Replacement variants of a nanobody against a nucleotidyltransferase domain

The target was a nucleotidyltransferase domain-containing protein from Actinomycetes: MHTVLIFGSIARGEATATSDLDLAVIAPPEWDGRSELEDMVRTRLGNDCDVLVFTEAEFTRLARDGEPVVSDILRDGAALIGTKPRMRAGDA

The starting nanobody, numbered sequentially rather than by an antibody scheme: QVQLVESGGGPVEAGGSLRLSCAASGRTSSIRTMAWFRQAPGKEREFLSVLHWKYGYTSIADSVKGRFTMSRDPAKITVYLQMNGLKPEDTAVYYCAAIPYFDYSLLRRPEEYADWGQGTQVTVSS

Modelled complex:
Amino acid sequence: MHTVLIFGSIARGEATATSDLDLAVIAPPEWDGRSELEDMVRTRLGNDCDVLVFTEAEFTRLARDGEPVVSDILRDGAALIGTKPRMRAGDA
Amino acid sequence: QVQLVESGGGPVEAGGSLRLSCAASGRTSSIRTMAWFRQAPGKEREFLSVLHWKYGYTSIADSVKGRFTMSRDPAKITVYLQMNGLKPEDTAVYYCAAIPYFDYSLLRRPEEYADWGQGTQVTVSS
Repeated sequence: MHTVLIFGSIARGEATATSDLDLAVIAPPEWDGRSELEDMVRTRLGNDCDVLVFTEAEFTRLARDGEPVVSDILRDGAALIGTKPRMRAGDA
Repeated sequence: QVQLVESGGGPVEAGGSLRLSCAASGRTSSIRTMAWFRQAPGKEREFLSVLHWKYGYTSIADSVKGRFTMSRDPAKITVYLQMNGLKPEDTAVYYCAAIPYFDYSLLRRPEEYADWGQGTQVTVSS
């Protein structure tokens, strides 16, 4: 089971014709689909992509620590596969 | 193919500091992850730090957290390892490595890195 999110300039509608797609994958450690995903994007969309692969545990930890790239993913990301992670701002 | 050249190693007294550099050349546009490893005599290659090239995020191994810092200069396509508070157990050959993807589950594994420098020796005397 894995989640794929598009984020960055394309997800914000700020892309140029030559923009790379920024993809975040949240997957178990044994997931090995990165090259297939990159090939599919190139073949079907004509774009190169920058794929960042995380485990769920690492993504959660980086989000809690306020890591900018993970904050960007949570803010602007759109799920292409699976469900976009929900991060609790607090128990309000 | 990416070529990596480390520099800045040498002898240093315990408690001292060194700054290592690793300059990349060749097909540098493919670089997504750069990392520092070290190998002490008779030991396996040890992960020290990693940097995501586009976003500048770094992660440091717990064993050196607080003493070592990784950084980059995008204009020179160079990463640095600032080493403070050096100890005799830091004596090792220090290696720079690069790979054309970023995967948190793999970045600590030396066998996953495609391009390596030849290493620079750091020797910490007591």

All structures and binding outcomes here were computed, and none was measured.

The W53→L variant's affinity was estimated to be far higher than that of the starting design. Neither side chain at this CDR2 position made steady contact with the target. The change showed in CDR1, where binder R32 gained a salt bridge to target D20, a hydrogen bond to the C49 backbone and closer packing against D50. Removing the bulky indole may have let the loops settle differently. This variant became the reference, the best design so far and the base for further replacements.

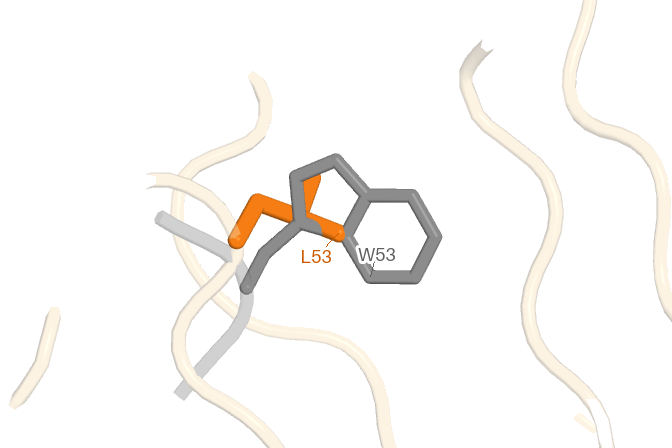
W53→L, with no target residue near enough to draw; close-ups show old side chains in gray, new ones in orange and target residues in blue. The close-ups each come from a single predicted structure, whose polar contacts are dashed; a bond that most other predictions lack is treated as absent in the text.

I read R32→K + F102→W as a predicted loss for binding. Binder K32 only grazed target D50, giving up the arginine's salt bridges and its bond to C49. In CDR3, W102 still lay against target L52 and kept the backbone hydrogen bond to V53, but lost the bond to V51 and the contact with F54. Both sites had loosened, so neither replacement could be blamed alone.

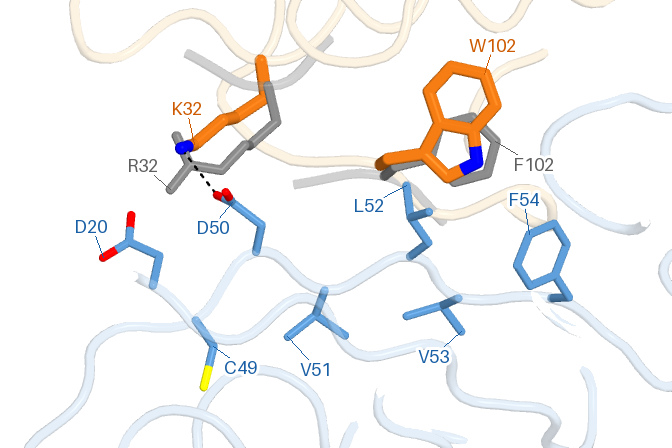
R32→K + F102→W, with target D20, D50 and V51 to F54.

Against the reference, D103→Q + Y104→A likely lost on binding. Binder Q103 touched target V53 as the aspartate had. A104 kept its backbone bond to V53, but the tyrosine's packing against target F54, E58 and L62 disappeared, along with its hydrogen bond to R61. Binder Y57 picked up L62, yet a methyl group probably left too much of the ring's surface uncovered.

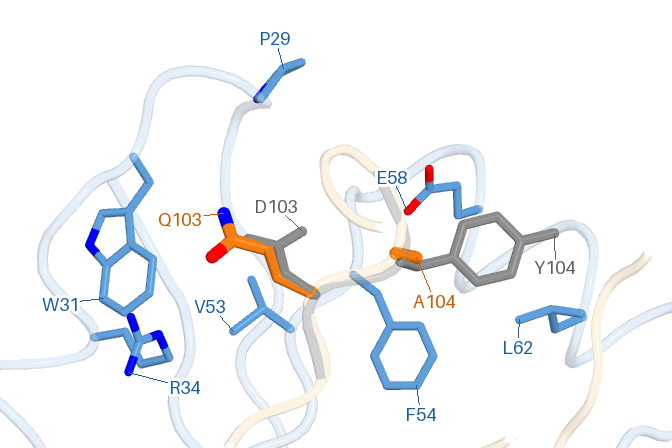
D103→Q + Y104→A, with target V53, F54, E58 and L62.

For R32→K + Y57→I, the computed verdict was an improved binder. This time binder K32 held the salt bridge to target D20 and stayed against D50. In CDR2, Y57 had rested only on target E67, whereas I57 also reached F54 and V69, although binder F102 lost touch with F54. An aliphatic side chain plausibly suited those nonpolar residues, but its effect was not isolated. Both replacements entered the reference.

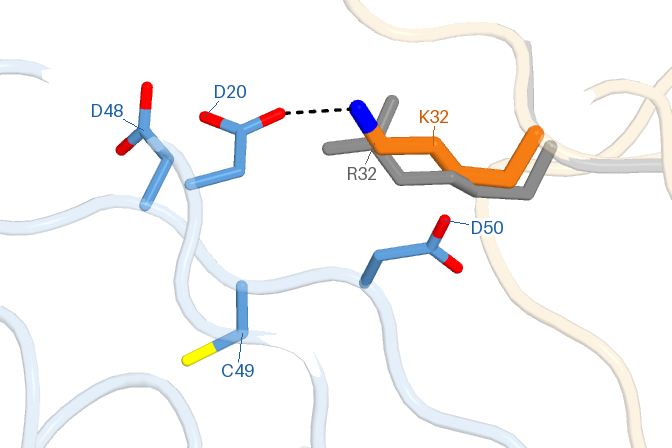
R32→K, with target D20, C49 and D50.

With I57→V + Y101→W + F102→W + Y104→F, predicted affinity fell. The shorter binder V57 no longer reached target F54, and W101 lost the tyrosine's contact with R34. W102 again lacked the backbone bond to target V51, suggesting that the larger ring disturbed pairing with that strand. F104 retained target V53 and E58 but let go of F54 and L62. Each replacement preserved the residue's general character, yet each shed contacts.

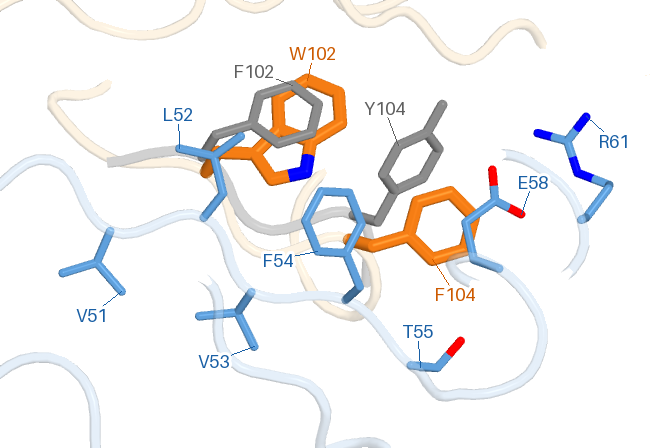
F102→W + Y104→F, with target V51 to F54, E58 and R61.

The set Y55→S + Y101→F + D103→N + S105→E outperformed the reference in predicted binding. The contacts did not explain why. Binder S55 kept target V69 but lost F7 and D22, while F101 and N103 touched R34 and V53 as before. E105 brought a like charge near target E58, and binder Y104 slipped off F54. Removing the charge at binder 103 may have helped beside a target with many acidic residues, though the new glutamate complicated that reading. The whole set was carried forward.

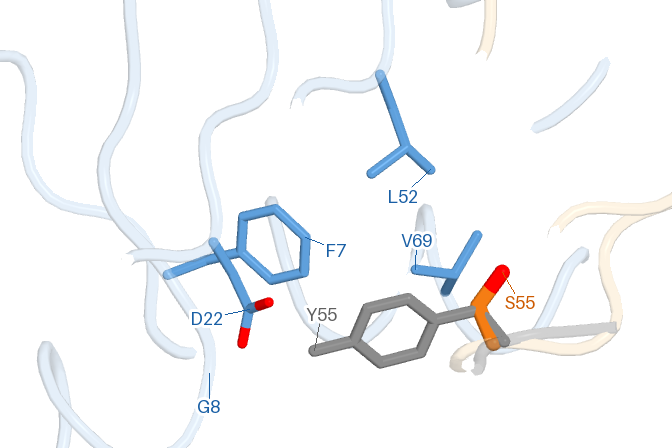
Y55→S, with target F7, D22 and V69.

The affinity of H52→K + K54→R + I57→M + F101→E was estimated to be far below that of the reference. No reliable binding arrangement emerged, so the new contacts could not be read. In the reference, binder H52 hydrogen-bonded to target D50 and lay against L52, K54 paired with D22, I57 covered F54 and V69, and F101 met R34. The new charges looked complementary to the target's, but charge matching may not have made up for altered shape.

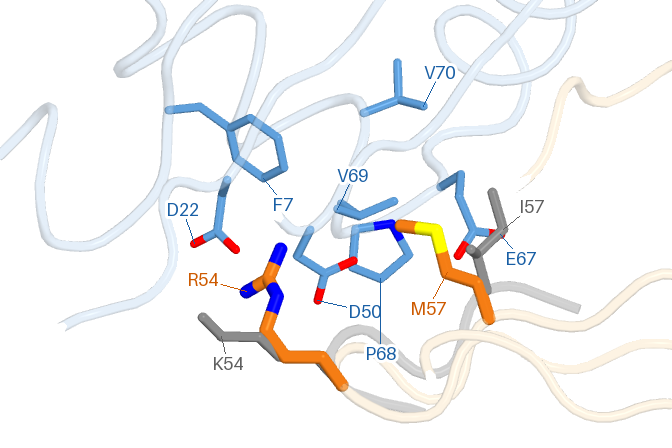
K54→R + I57→M, laid onto the earlier design's pose, with target D22, D50, E67 and V69.

I took I57→F + F101→E + F102→Y + Y104→E to be a large predicted loss for binding. Again the complex could not be modelled with confidence. Glutamate at binder 104 replaced a ring that had lain against target L62 and the acidic E58, a chemically poor setting for a carboxylate. F101→E was shared with the preceding variant, which made it suspect without establishing it as the cause.

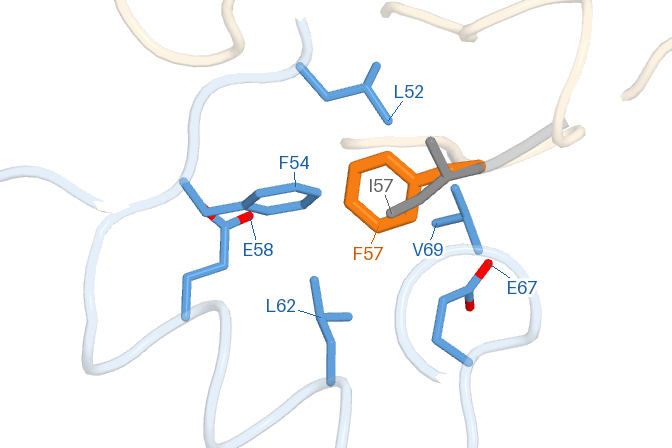
I57→F, with target F54, L62, E67 and V69.

Compared with the reference, N103→T likely lost on binding. Threonine still touched target V53, and binder F102 and Y104 both regained contact with F54. However, F102 lost its backbone hydrogen bond to target V51. A β-branched neighbor may have shifted the CDR3 backbone, and the added packing apparently did not compensate for poorer pairing with the strand.

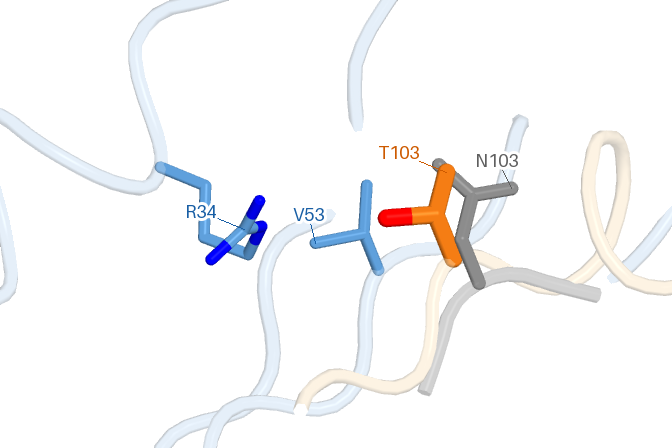
N103→T, with target R34 and V53.

For H52→Y, the computed verdict was a severely impaired binder. This replacement alone left no dependable docked arrangement. Binder H52 had hydrogen-bonded to target D50 while fitting against both D50 and L52. The compact imidazole could serve a polar and a nonpolar neighbor together, and the longer tyrosine probably could not fit the same space.

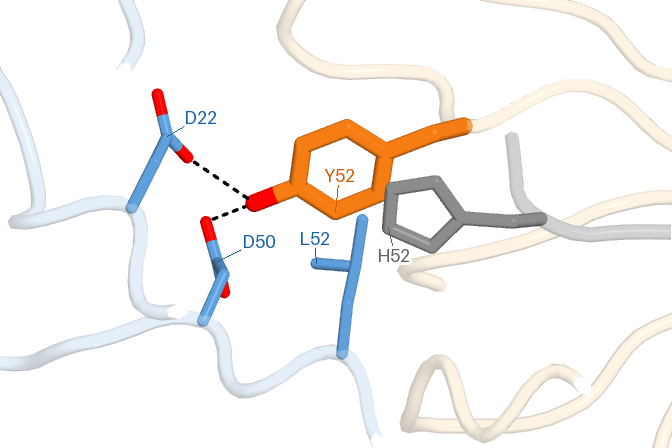
H52→Y, with target D22, D50 and L52.

With K54→S + N103→D + E105→S + A114→D, modelled affinity dropped. Binder S54 traded the salt bridge to target D22 for a hydrogen bond to D50, and binder H52 stopped packing against D50. D103 still touched target V53, S105 removed the like charge near E58, and D114 made no steady contact. Binder I57 and Y104 gained target L62 and F54, respectively. The lost ion pair and the binder's more negative charge were plausible costs.

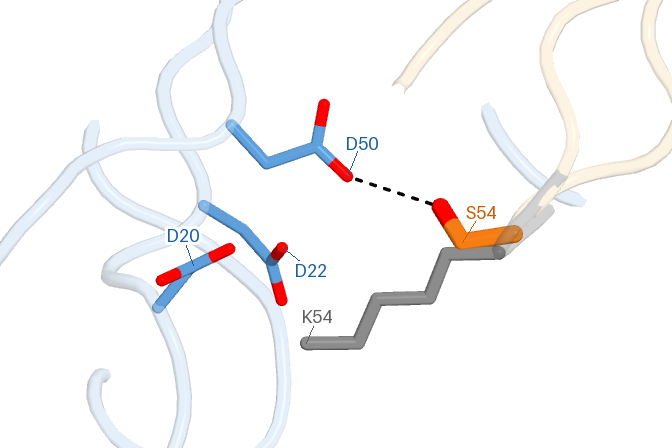
K54→S, with target D20, D22 and D50.

The set K32→R + I57→L + I99→V + F101→Y roughly matched the reference in predicted binding. Binder R32 restored the salt bridge to target D50 and the bond to the C49 backbone. L57 added target L62 to the isoleucine's contacts, Y101 stayed on R34, and position 99 had no steady contact with either side chain. The extra contacts brought no evident net benefit, and the reference was retained.

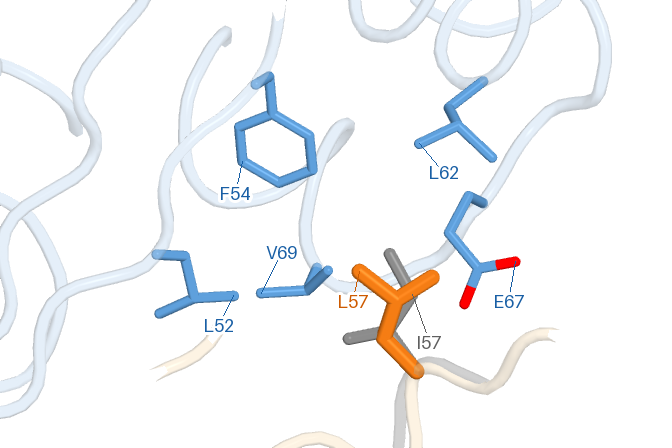
I57→L, with target F54, L62, E67 and V69.

The F101→Y variant's affinity was estimated to be close to that of the reference. Either ring at this CDR3 position lay against R34 on a target helix. The hydroxyl added no new contact, suggesting that the shared ring did the work. The reference kept phenylalanine.

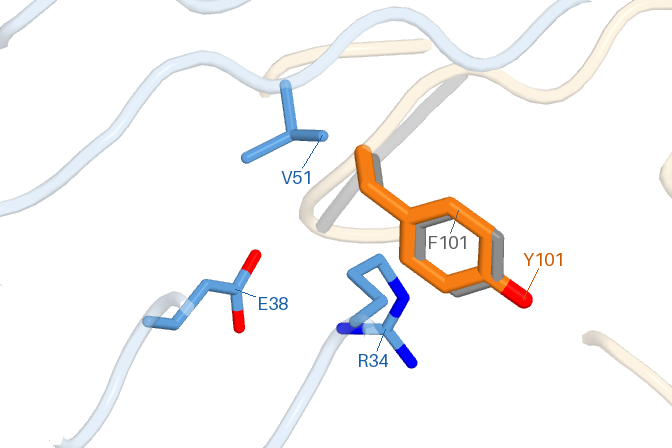
F101→Y, with target R34, E38 and V51.

I read S55→Y + I57→Y + F101→Y + N103→D as a large predicted loss for binding. Binder Y55 recovered target F7 and the hydrogen bond to D22, but Y57 exchanged F54 and V69 for L62. Y101 and D103 kept their predecessors' contacts. Elsewhere, binder Y104 lost target L62, H52 lost its packing against D50, and E105 gained T55. As F101→Y alone had changed little, the displaced packing at 57 and the restored charge at 103 seemed likelier causes.

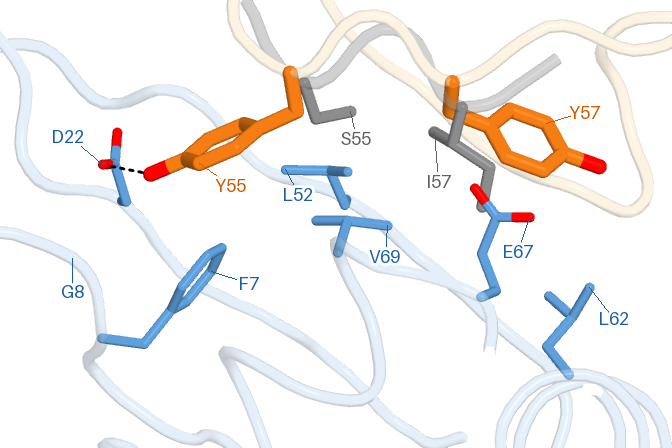
S55→Y + I57→Y, with target F7, D22, L62, E67 and V69.

Against the reference, S55→Y + I57→L + P100→G + F101→Y likely won on binding. Binder Y55 again covered target F7 and hydrogen-bonded to D22, while this time L57 preserved the contacts with F54, E67 and V69. Y101 stayed on target R34, and G100 only brushed E38 and C49. Binder Y104 regained target F54 but lost its backbone bond to V53, perhaps because glycine freed the loop. Tyrosine at 55 beside an aliphatic 57 seemed a good pairing, although the glycine could have contributed. This became the reference.

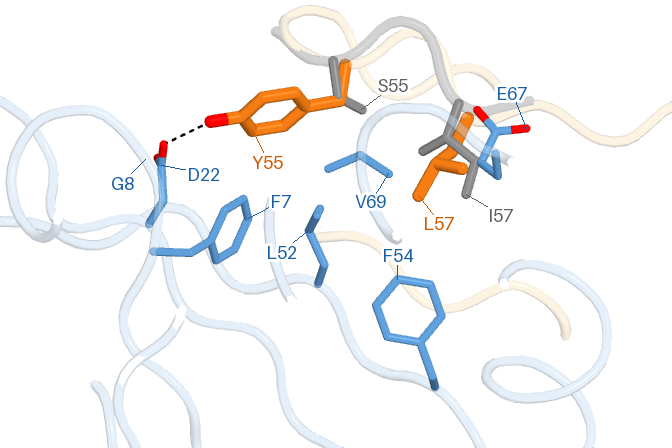
S55→Y + I57→L, with target F7, D22, F54, E67 and V69.

For Y55→S + L57→Y, the computed verdict was an impaired binder. Binder S55 gave up target F7 and D22, keeping only V69. Y57 held target E67 and V69 and gained L62, but left F54, as did binder Y104. Closer packing of binder K54 against target D22 evidently did not offset this. As before, tyrosine at 57 failed to engage target F54.

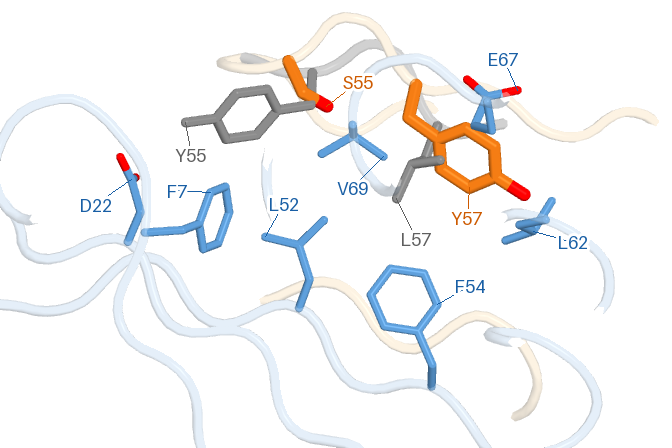
Y55→S + L57→Y, with target F7, D22, F54, L62 and V69.

With Y55→H + L57→A + Y101→R + N103→S, predicted affinity fell sharply. Binder H55 preserved most of the tyrosine's contacts, and K54 lay closer against target D22. But A57 only skimmed target L52, E67 and V69, and S103 scarcely reached V53. Binder R101 remained against target R34, now placing positive charges together. Thinner packing and repulsion probably both contributed.

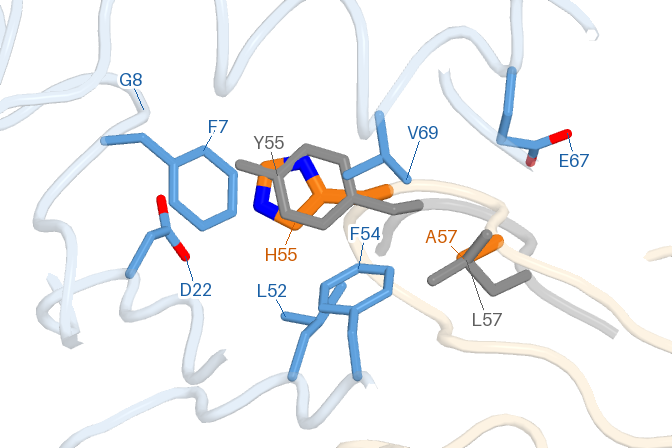
Y55→H + L57→A, with target F7, D22, F54, E67 and V69.

The best design overall was the reference established by S55→Y + I57→L + P100→G + F101→Y. Relative to the start it carried R32→K + W53→L + Y57→L + P100→G + D103→N + S105→E. Its predicted binding was far better than the starting design's, and its interface was modelled with confidence.

Its sequence was: QVQLVESGGGPVEAGGSLRLSCAASGRTSSIKTMAWFRQAPGKEREFLSVLHLKYGLTSIADSVKGRFTMSRDPAKITVYLQMNGLKPEDTAVYYCAAIGYFNYELLRRPEEYADWGQGTQVTVSS

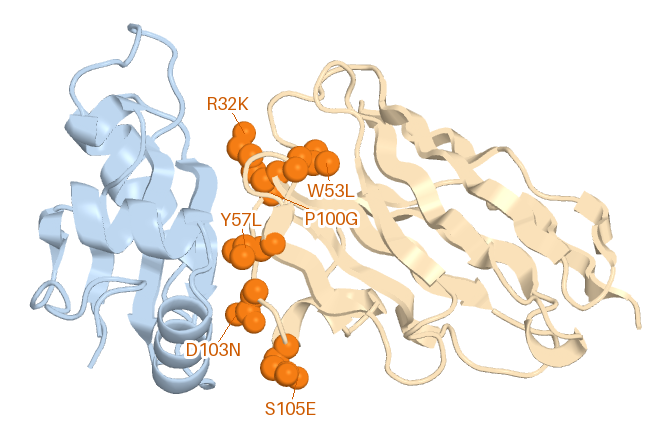
The whole final complex, with the target in pale blue, the binder in pale orange and side chains that differ from the start as orange spheres.

Taken together, the predictions favored a binder that met the target's aspartates with positive charges and hydrogen bond donors. Lysine or arginine at binder 32 paired with target D20, lysine at 54 with D22, and a compact histidine at 52 with D50 and L52. On the neighboring nonpolar surface, they favored leucine or isoleucine at binder 57 against target F54 and V69. Tyrosine at 55 bridged target F7 and D22, although serine was tolerated in one combination. Behind these contacts, leucine at binder 53 was strongly preferred to tryptophan.

In CDR3, the predictions favored phenylalanine or tyrosine at binder 101 against target R34, phenylalanine at 102 with its backbone paired to V51 and V53, asparagine at 103, and tyrosine at 104 over F54, E58 and L62. Glycine at 100 and glutamate at 105 were carried along without separate evidence of benefit. The clearest replacements to avoid were tyrosine at binder 52 and threonine at 103, each tested alone. Evidence from combined variants also argued against aromatic or very small residues at 57, charge at 101, tryptophan at 102 and removal of the tyrosine at 104.